# Fitting a minibinder to a response regulator

The surface this binder covers, on a response regulator from Alphaproteobacteria, combines a hydrophobic patch, formed by a helix and a neighboring strand, with an arginine-rich region made largely of loops. The minibinder has 63 residues in three helices. All structures and binding effects here are computed, not measured.

Target sequence: MSNYYNFRNLDIIFVDDNKNMHALIKNLLLAMNIVNSRGCFDAESCFEEMREEPPDLIITDLSLNPENGLELIRRIRQGEHGVDRYTPILVLSGQTNIKDVLAARDAGATEFLAKPVSVGSLHDRMVWMVENPRPFIKASTYIGPDRRRAMRGYEGMERRK

Starting binder: MSEKEEIVEKLLEYMEEFGVSFEDFALELHSFFAGIINEDTFKELKAILSEVYKKYKERKKNQ

The two are predicted to dock like this:
Amino acid sequence: MSNYYNFRNLDIIFVDDNKNMHALIKNLLLAMNIVNSRGCFDAESCFEEMREEPPDLIITDLSLNPENGLELIRRIRQGEHGVDRYTPILVLSGQTNIKDVLAARDAGATEFLAKPVSVGSLHDRMVWMVENPRPFIKASTYIGPDRRRAMRGYEGMERRK
Amino acid sequence: MSEKEEIVEKLLEYMEEFGVSFEDFALELHSFFAGIINEDTFKELKAILSEVYKKYKERKKNQ
Repeated sequence: MSNYYNFRNLDIIFVDDNKNMHALIKNLLLAMNIVNSRGCFDAESCFEEMREEPPDLIITDLSLNPENGLELIRRIRQGEHGVDRYTPILVLSGQTNIKDVLAARDAGATEFLAKPVSVGSLHDRMVWMVENPRPFIKASTYIGPDRRRAMRGYEGMERRK
Repeated sequence: MSEKEEIVEKLLEYMEEFGVSFEDFALELHSFFAGIINEDTFKELKAILSEVYKKYKERKKNQ
């Protein structure tokens, strides 16, 4: 039997400067029975919404105008405007080259999902995030999910050849 | 220096800065890329990780 996650009560902020993406994402979330979503077209409105009511998840594009979406992620991780720096962030991007994916990781993104997005792909990624929570690390050069070790247990550590 | 070489060097610097073993680094990186279904991107990731491993071993020999 598969597990069914009920995401109905999730409060989601979606950030993208493209109105067609807002319509698409809202329909995908409604298909998942998620009715509490707030659309933002830029970084400043994202911070306004976060200050009004902290979300459970931020979904953001990297191609934001005028601000780079990577900068939005870094500002959230720094707790600018007093926002919850630990908020999960899912990046949606049509650019899947290694450099862009790694840049999102280095900025503190929680997970990455390639466009085009479907109900299935979005659902599966959200389930992954719920099943694989990561503690946070704050260092001089990095604030975000702890990426220093895999999600596997310690049974395999200390392997020597 | 090519773009691939720049990426490899950044990943090596991350591993050294945070003291991450290659095995843990590779597993975590594959986990992050699980949201990408593009086979060409996965082939590129594997090639980058192979080069990271090679250079990682070389740096240990020179210490």

The binder's helix 2 lays Phe32 and Phe33 on the patch and points Glu28 at the arginines. Helix 3 covers target Ile98, while helix 1 reaches target Lys99 and Arg148. Each candidate edits the baseline, the best binder so far.

## The hydrophobic patch and its rim

Combining E17D, A34L and T41S is predicted to weaken binding. In the baseline, binder Thr41 hydrogen bonds to the backbone of target Thr96, while the other two positions only graze the target. Serine could keep that bond, but the candidate has no reliable docked structure, so the cause is unclear.

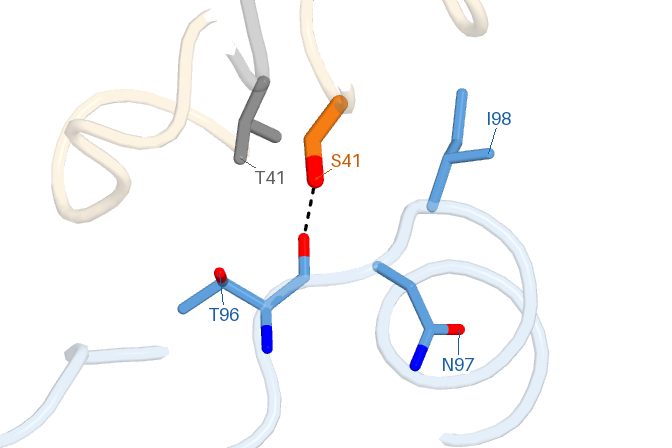
T41S beside target Thr96, Asn97 and Ile98, with the old side chain gray, the new one orange and target residues blue. Here and below, any dashes link polar atoms that lie close in one sampled model; the text counts only contacts that most of the models share.

The I36E, I48R and Y53F variant is modelled as a far worse binder than the baseline. Binder Ile36, just past helix 2, rests against target Thr96, Val101 and Phe112, and binder Ile48 against target Ile98. No clear placement emerges, plausibly because burying charges on this greasy surface means stripping away their water.

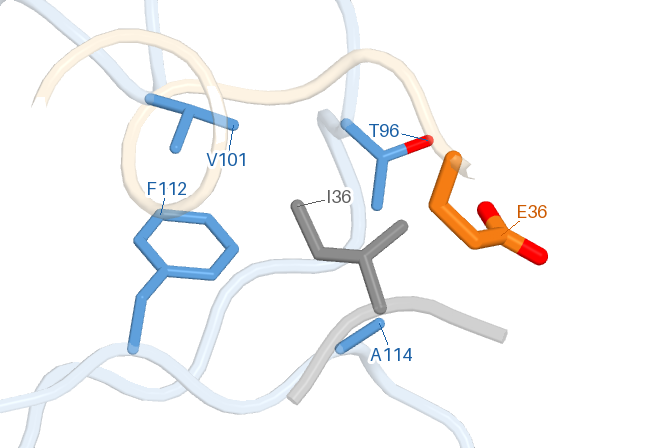
I36E, laid onto the earlier design's pose, near target Thr96, Val101 and Phe112.

The model says I7R, Y14K, D24E and F32E greatly weaken the interface. Binder Phe32 normally nestles among target Val101, Arg105 and Phe112, where glutamate would offer little nonpolar surface. The new positive charges may also repel target Lys99 and the arginines, though the candidate's position is uncertain.

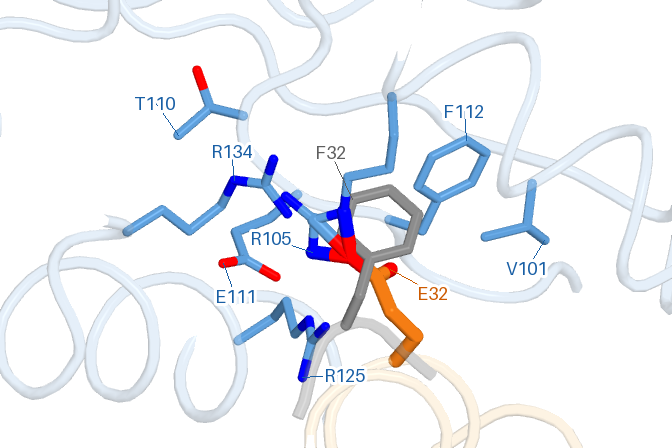
F32E among target Val101, Arg105, Glu111 and Phe112.

For the F18D, S31M and F32Y variant, the interface is expected to bind worse. The binder gives up Phe18, which lies against target Ala139 and Arg148, and gains bulk at 31 and a hydroxyl at 32. Without a dependable pose, lost packing and crowding are both possible explanations.

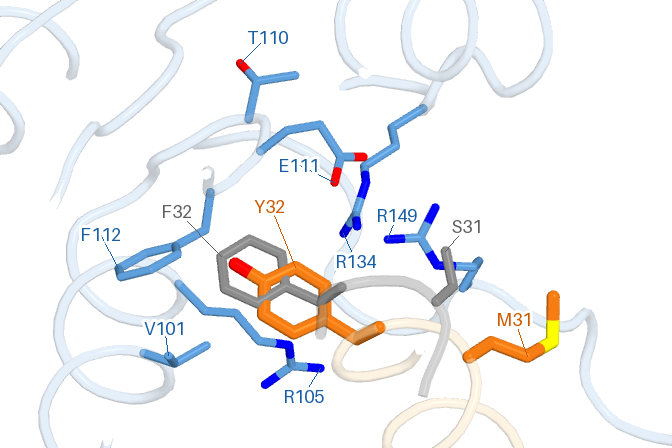
F32Y and S31M near target Val101, Arg105, Phe112 and Arg134.

F33Y with E44W makes predicted binding much weaker. Binder Phe33 sits on target Ile98, Val101 and Leu102, whose side chains offer a hydroxyl no partner. Binder Glu44 also touches target Ile98, where tryptophan may be too bulky. The candidate finds no convincing fit to confirm either idea.

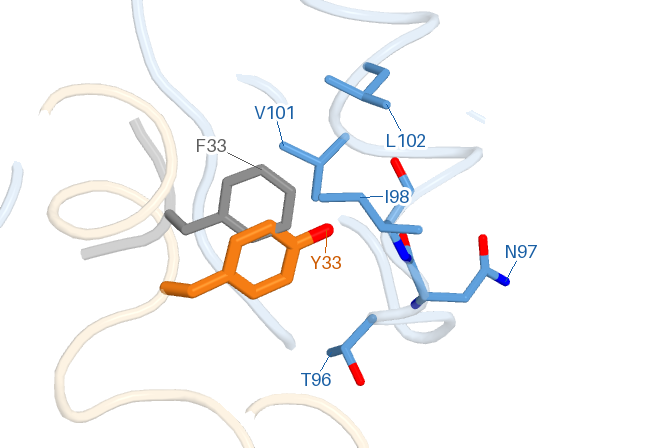
F33Y facing target Ile98, Val101 and Leu102.

## Helix 2 and the arginines

Judged against the baseline, the Y14E and E28D variant's predicted hold on the target is far firmer. Binder Tyr14 only skims the arginines, whereas Glu14 forms a salt bridge with target Arg105, despite the like charge of target Asp106 nearby. The binder's shorter Asp28 keeps the bridge to target Arg134 but drops those to Arg105 and Arg147.

Elsewhere, binder Lys10 pairs with target Asp106, binder Asn38 hydrogen bonds to target Thr96, and binder Thr41 meets target Ile98. An added acid facing a basic surface is a plausible benefit, though neither edit is tested alone. Both enter the baseline.

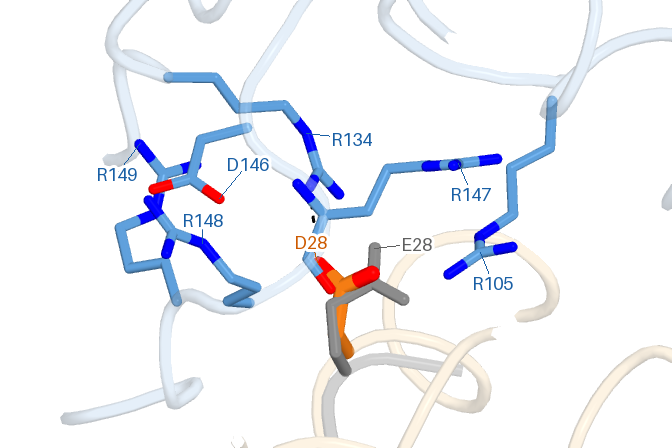
E28D beside target Arg105, Arg134 and Arg147.

Together, D24E, S31G and I36V improve computed binding. Binder Gly31 keeps the backbone hydrogen bond to target Arg125 while shedding serine's contacts with target Trp128 and Arg134. Binder Val36 covers the same residues as isoleucine, and Glu24 lightly touches target Arg148 and Arg149.

Smaller side chains may let helix 2 settle better: in this design, binder Asp28 bridges to target Arg105 and Arg149 as well as Arg134. All three edits carry forward.

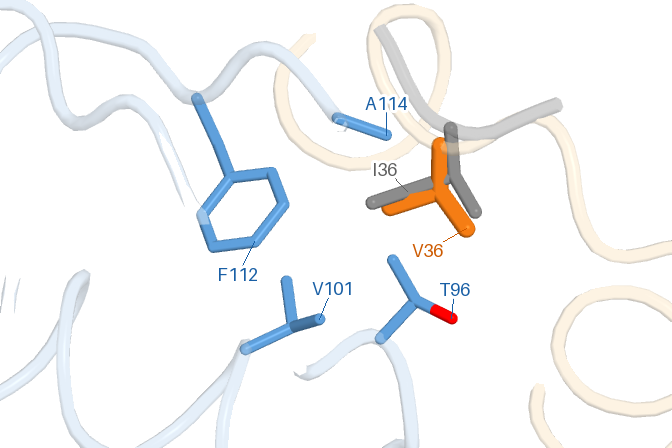
I36V against target Thr96, Val101 and Phe112.

The E14Y, D28Q, F32I and F33S variant is predicted to be a much poorer binder than the baseline. It removes the acids that bridge to the target's arginines along with the rings that cover the patch. No trustworthy pose results, and any of these losses could contribute.

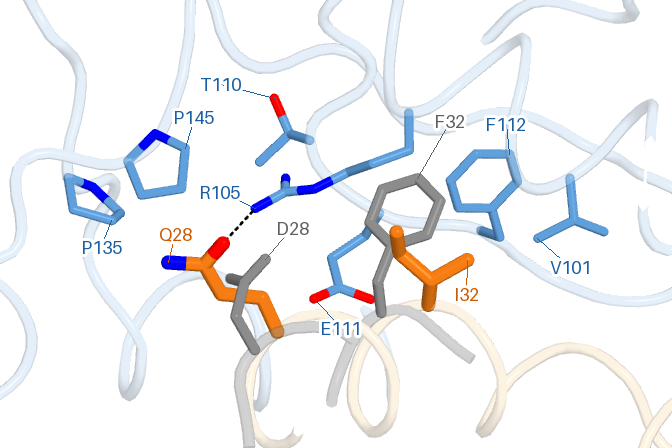
F32I and D28Q near target Val101, Arg105 and Phe112.

According to the model, E3W and L29D sharply weaken the interface. Binder Glu3 hardly reaches target Lys99, while binder Leu29 leans on target Arg105. Aspartate beside arginine sounds attractive, but it sacrifices leucine's nonpolar surface and favors helices less. With the docking unresolved, those remain guesses.

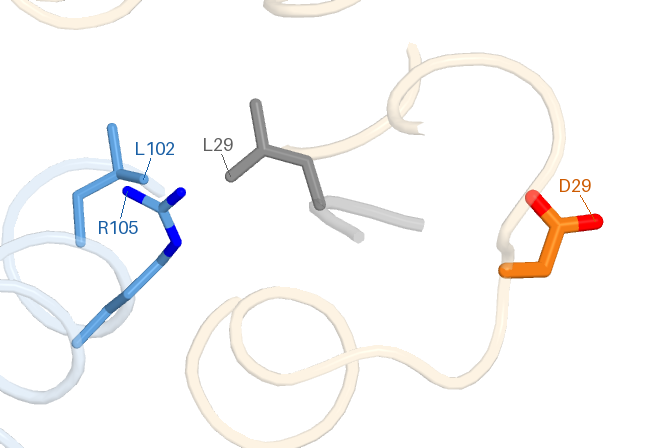
L29D, laid onto the earlier design's pose, beside target Leu102 and Arg105.

## Along the target's strand

With E3W, F32R, G35Y and E44I, the modelled interface binds far worse. Binder Arg32 loses phenylalanine's packing with target Val101 and Phe112 and sits near the positive target Arg134. Binder Tyr35 touches target Arg125 but forfeits glycine's backbone hydrogen bond to target Ala114 on the strand. New packing between binder Trp3 and target Lys99 evidently cannot compensate.

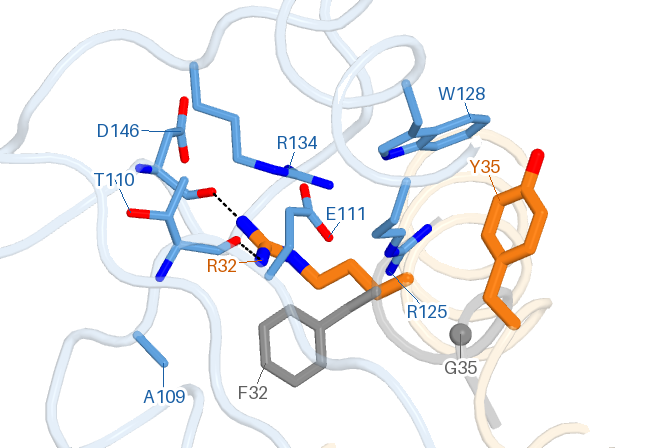
F32R and G35Y near target Glu111, Arg125, Arg134 and Asp146.

E17I, E24K, F32I and E44Q make computed binding much weaker. Binder Ile32 still reaches target Arg105 and Phe112 but loses Val101, Ala104 and Ala109 through Glu111, suggesting that a branched chain cannot fill the space of a flat ring. Binder Glu17's hydrogen bond to target Thr141 also goes, and losing acids probably suits this basic surface poorly.

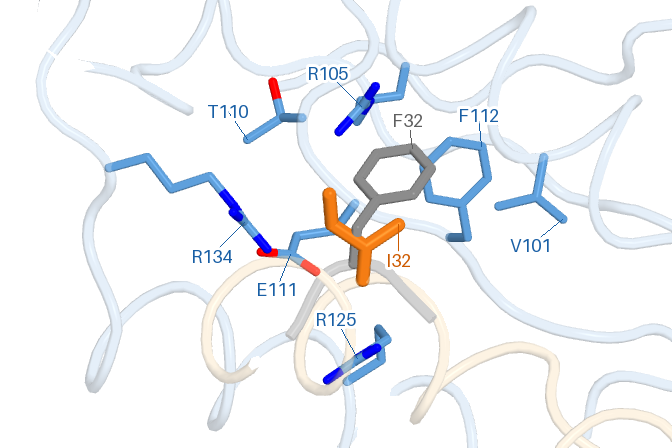
F32I among target Val101, Arg105, Phe112 and Arg134.

## Helix 1 and the loops

Compared with the baseline, the M15I, F18L, D40E and Y56W variant has a firmer predicted hold. Binder Phe18 lies against target Ile137, Ala139 and Tyr142, whereas Leu18 merely brushes target Arg147 and Arg148. The other edited positions make no lasting target contact before or after, so the contacts do not explain the gain. All four edits join the baseline.

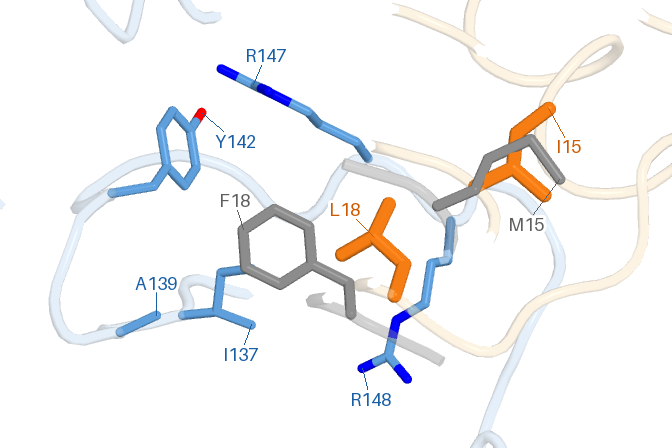
F18L and M15I with target Ile137, Ala139, Tyr142, Arg147 and Arg148.

The combination of L18F, E24D and V36I is expected to weaken binding. Each edit restores a starting residue. Binder Phe18 regains target Ile137, binder Asp24 loses a faint touch on target Arg149, and binder Ile36 keeps valine's partners. This agrees with the earlier results, although the contacts offer no clear reason.

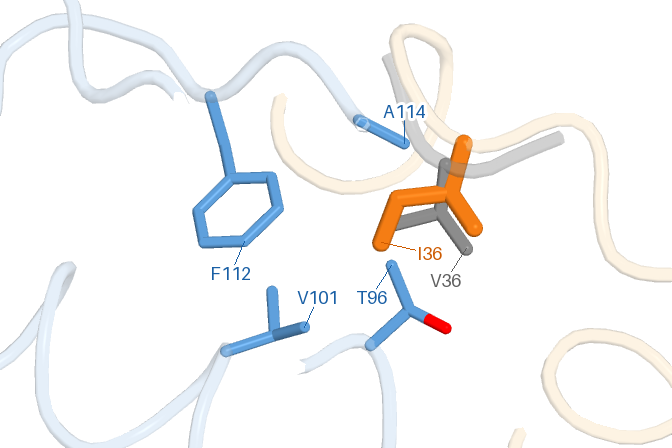
V36I against target Thr96, Val101 and Phe112.

## Helix 2 and its flanks

The F33L and G35Y variant is computed to be a far worse binder than the baseline. Binder Leu33 retains target Val101 but no longer reaches Ile98 or Leu102. Binder Tyr35 rests on target Arg125 and Trp128, and the backbone bond to target Ala114 again disappears. Having no side chain probably lets glycine approach the strand closely.

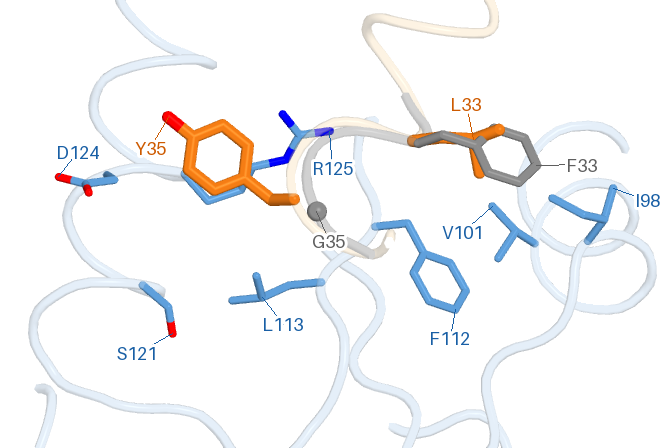
G35Y and F33L near target Ile98, Val101, Phe112 and Arg125.

The model says V20I and I37G leave the interface about as strong as before. Binder Ile20 meets target Arg148 just as valine does, and binder Gly37 gives up only a glancing contact with target Ala114. Both loop positions appear to tolerate these edits, and the baseline stays unchanged.

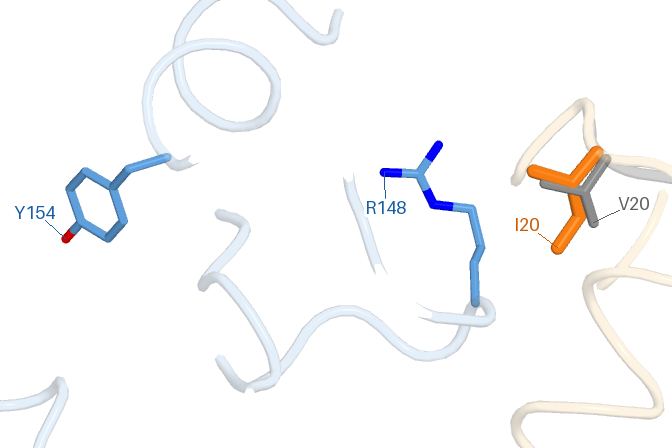
V20I beside target Arg148 and Tyr154.

For the L18Q and F32K variant, the interface is predicted to bind far worse. Binder Lys32 trades the ring's broad packing for a hydrogen bond to the backbone of target Thr110, and binder Gln18 makes no stable contact. The binder shifts, losing its salt bridge to target Arg134 and the backbone bonds made by its Gly31 and Gly35. The ring may therefore help position its neighbors.

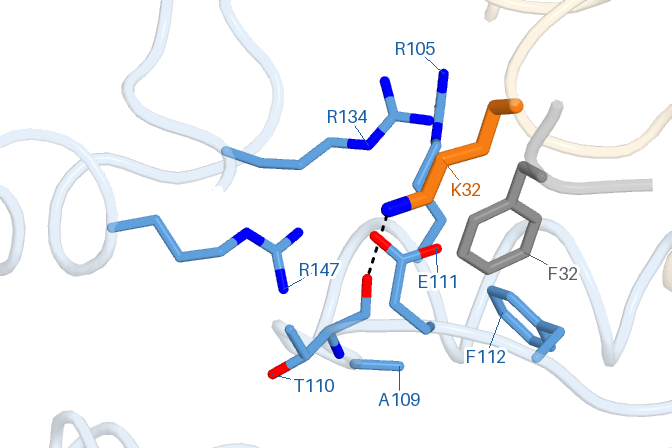
F32K near target Arg105, Thr110, Phe112 and Arg134.

A34M with L45H makes modelled binding much weaker. Binder Met34 gains contact with target Trp128, but binder His45 scarcely touches target Ile98, which leucine covers. The binder moves, and its Thr41 also leaves target Ile98. Either added bulk at 34 or polarity at 45 could be responsible.

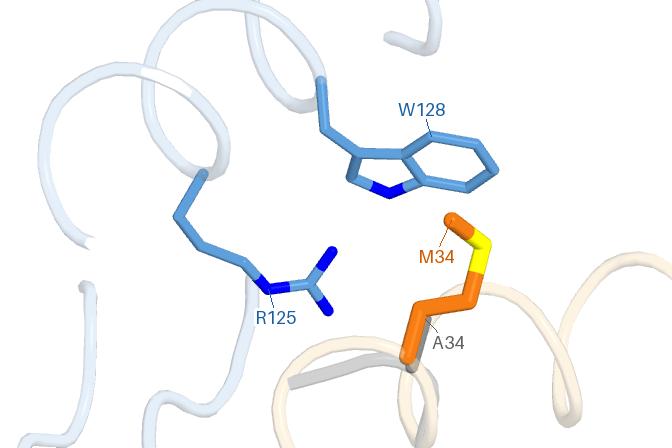
A34M beside target Arg125 and Trp128.

## The whole interface

The best design carries Y14E, M15I, F18L, D24E, E28D, S31G, I36V, D40E and Y56W. It is predicted to bind far better than the starting binder, with a confidently modelled interface.

Final binder: MSEKEEIVEKLLEEIEELGVSFEEFALDLHGFFAGVINEETFKELKAILSEVYKKWKERKKNQ

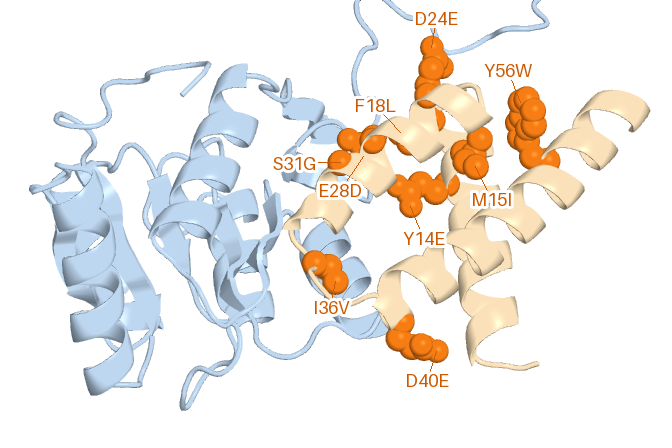
The final complex, with the target pale blue, the binder pale orange and side chains that differ from the start as orange spheres.

The predictions favor a hydrophobic center on the binder: Phe32 against target Val101, Arg105 and Phe112, and Phe33 across target Ile98, Val101 and Leu102. Around it, they favor nonpolar Leu29, a compact Val36, and Leu45 and Ile48 over target Ile98. Glycine suits binder positions 31 and 35, whose backbones bond to target Arg125 and Ala114, while binder Asn38 and Thr41 supply hydrogen bonds to target Thr96.

Acids are favored at binder positions 14 and 28, facing target Arg105, Arg134, Arg147 and Arg149, with binder Lys10 answering target Asp106.

Because the edits come in groups, these preferences for single positions are inferences. Still, the predictions consistently argue against replacing either central phenylalanine, putting a bulky side chain at 35, or bringing charged or polar residues into the binder's nonpolar contacts with the patch.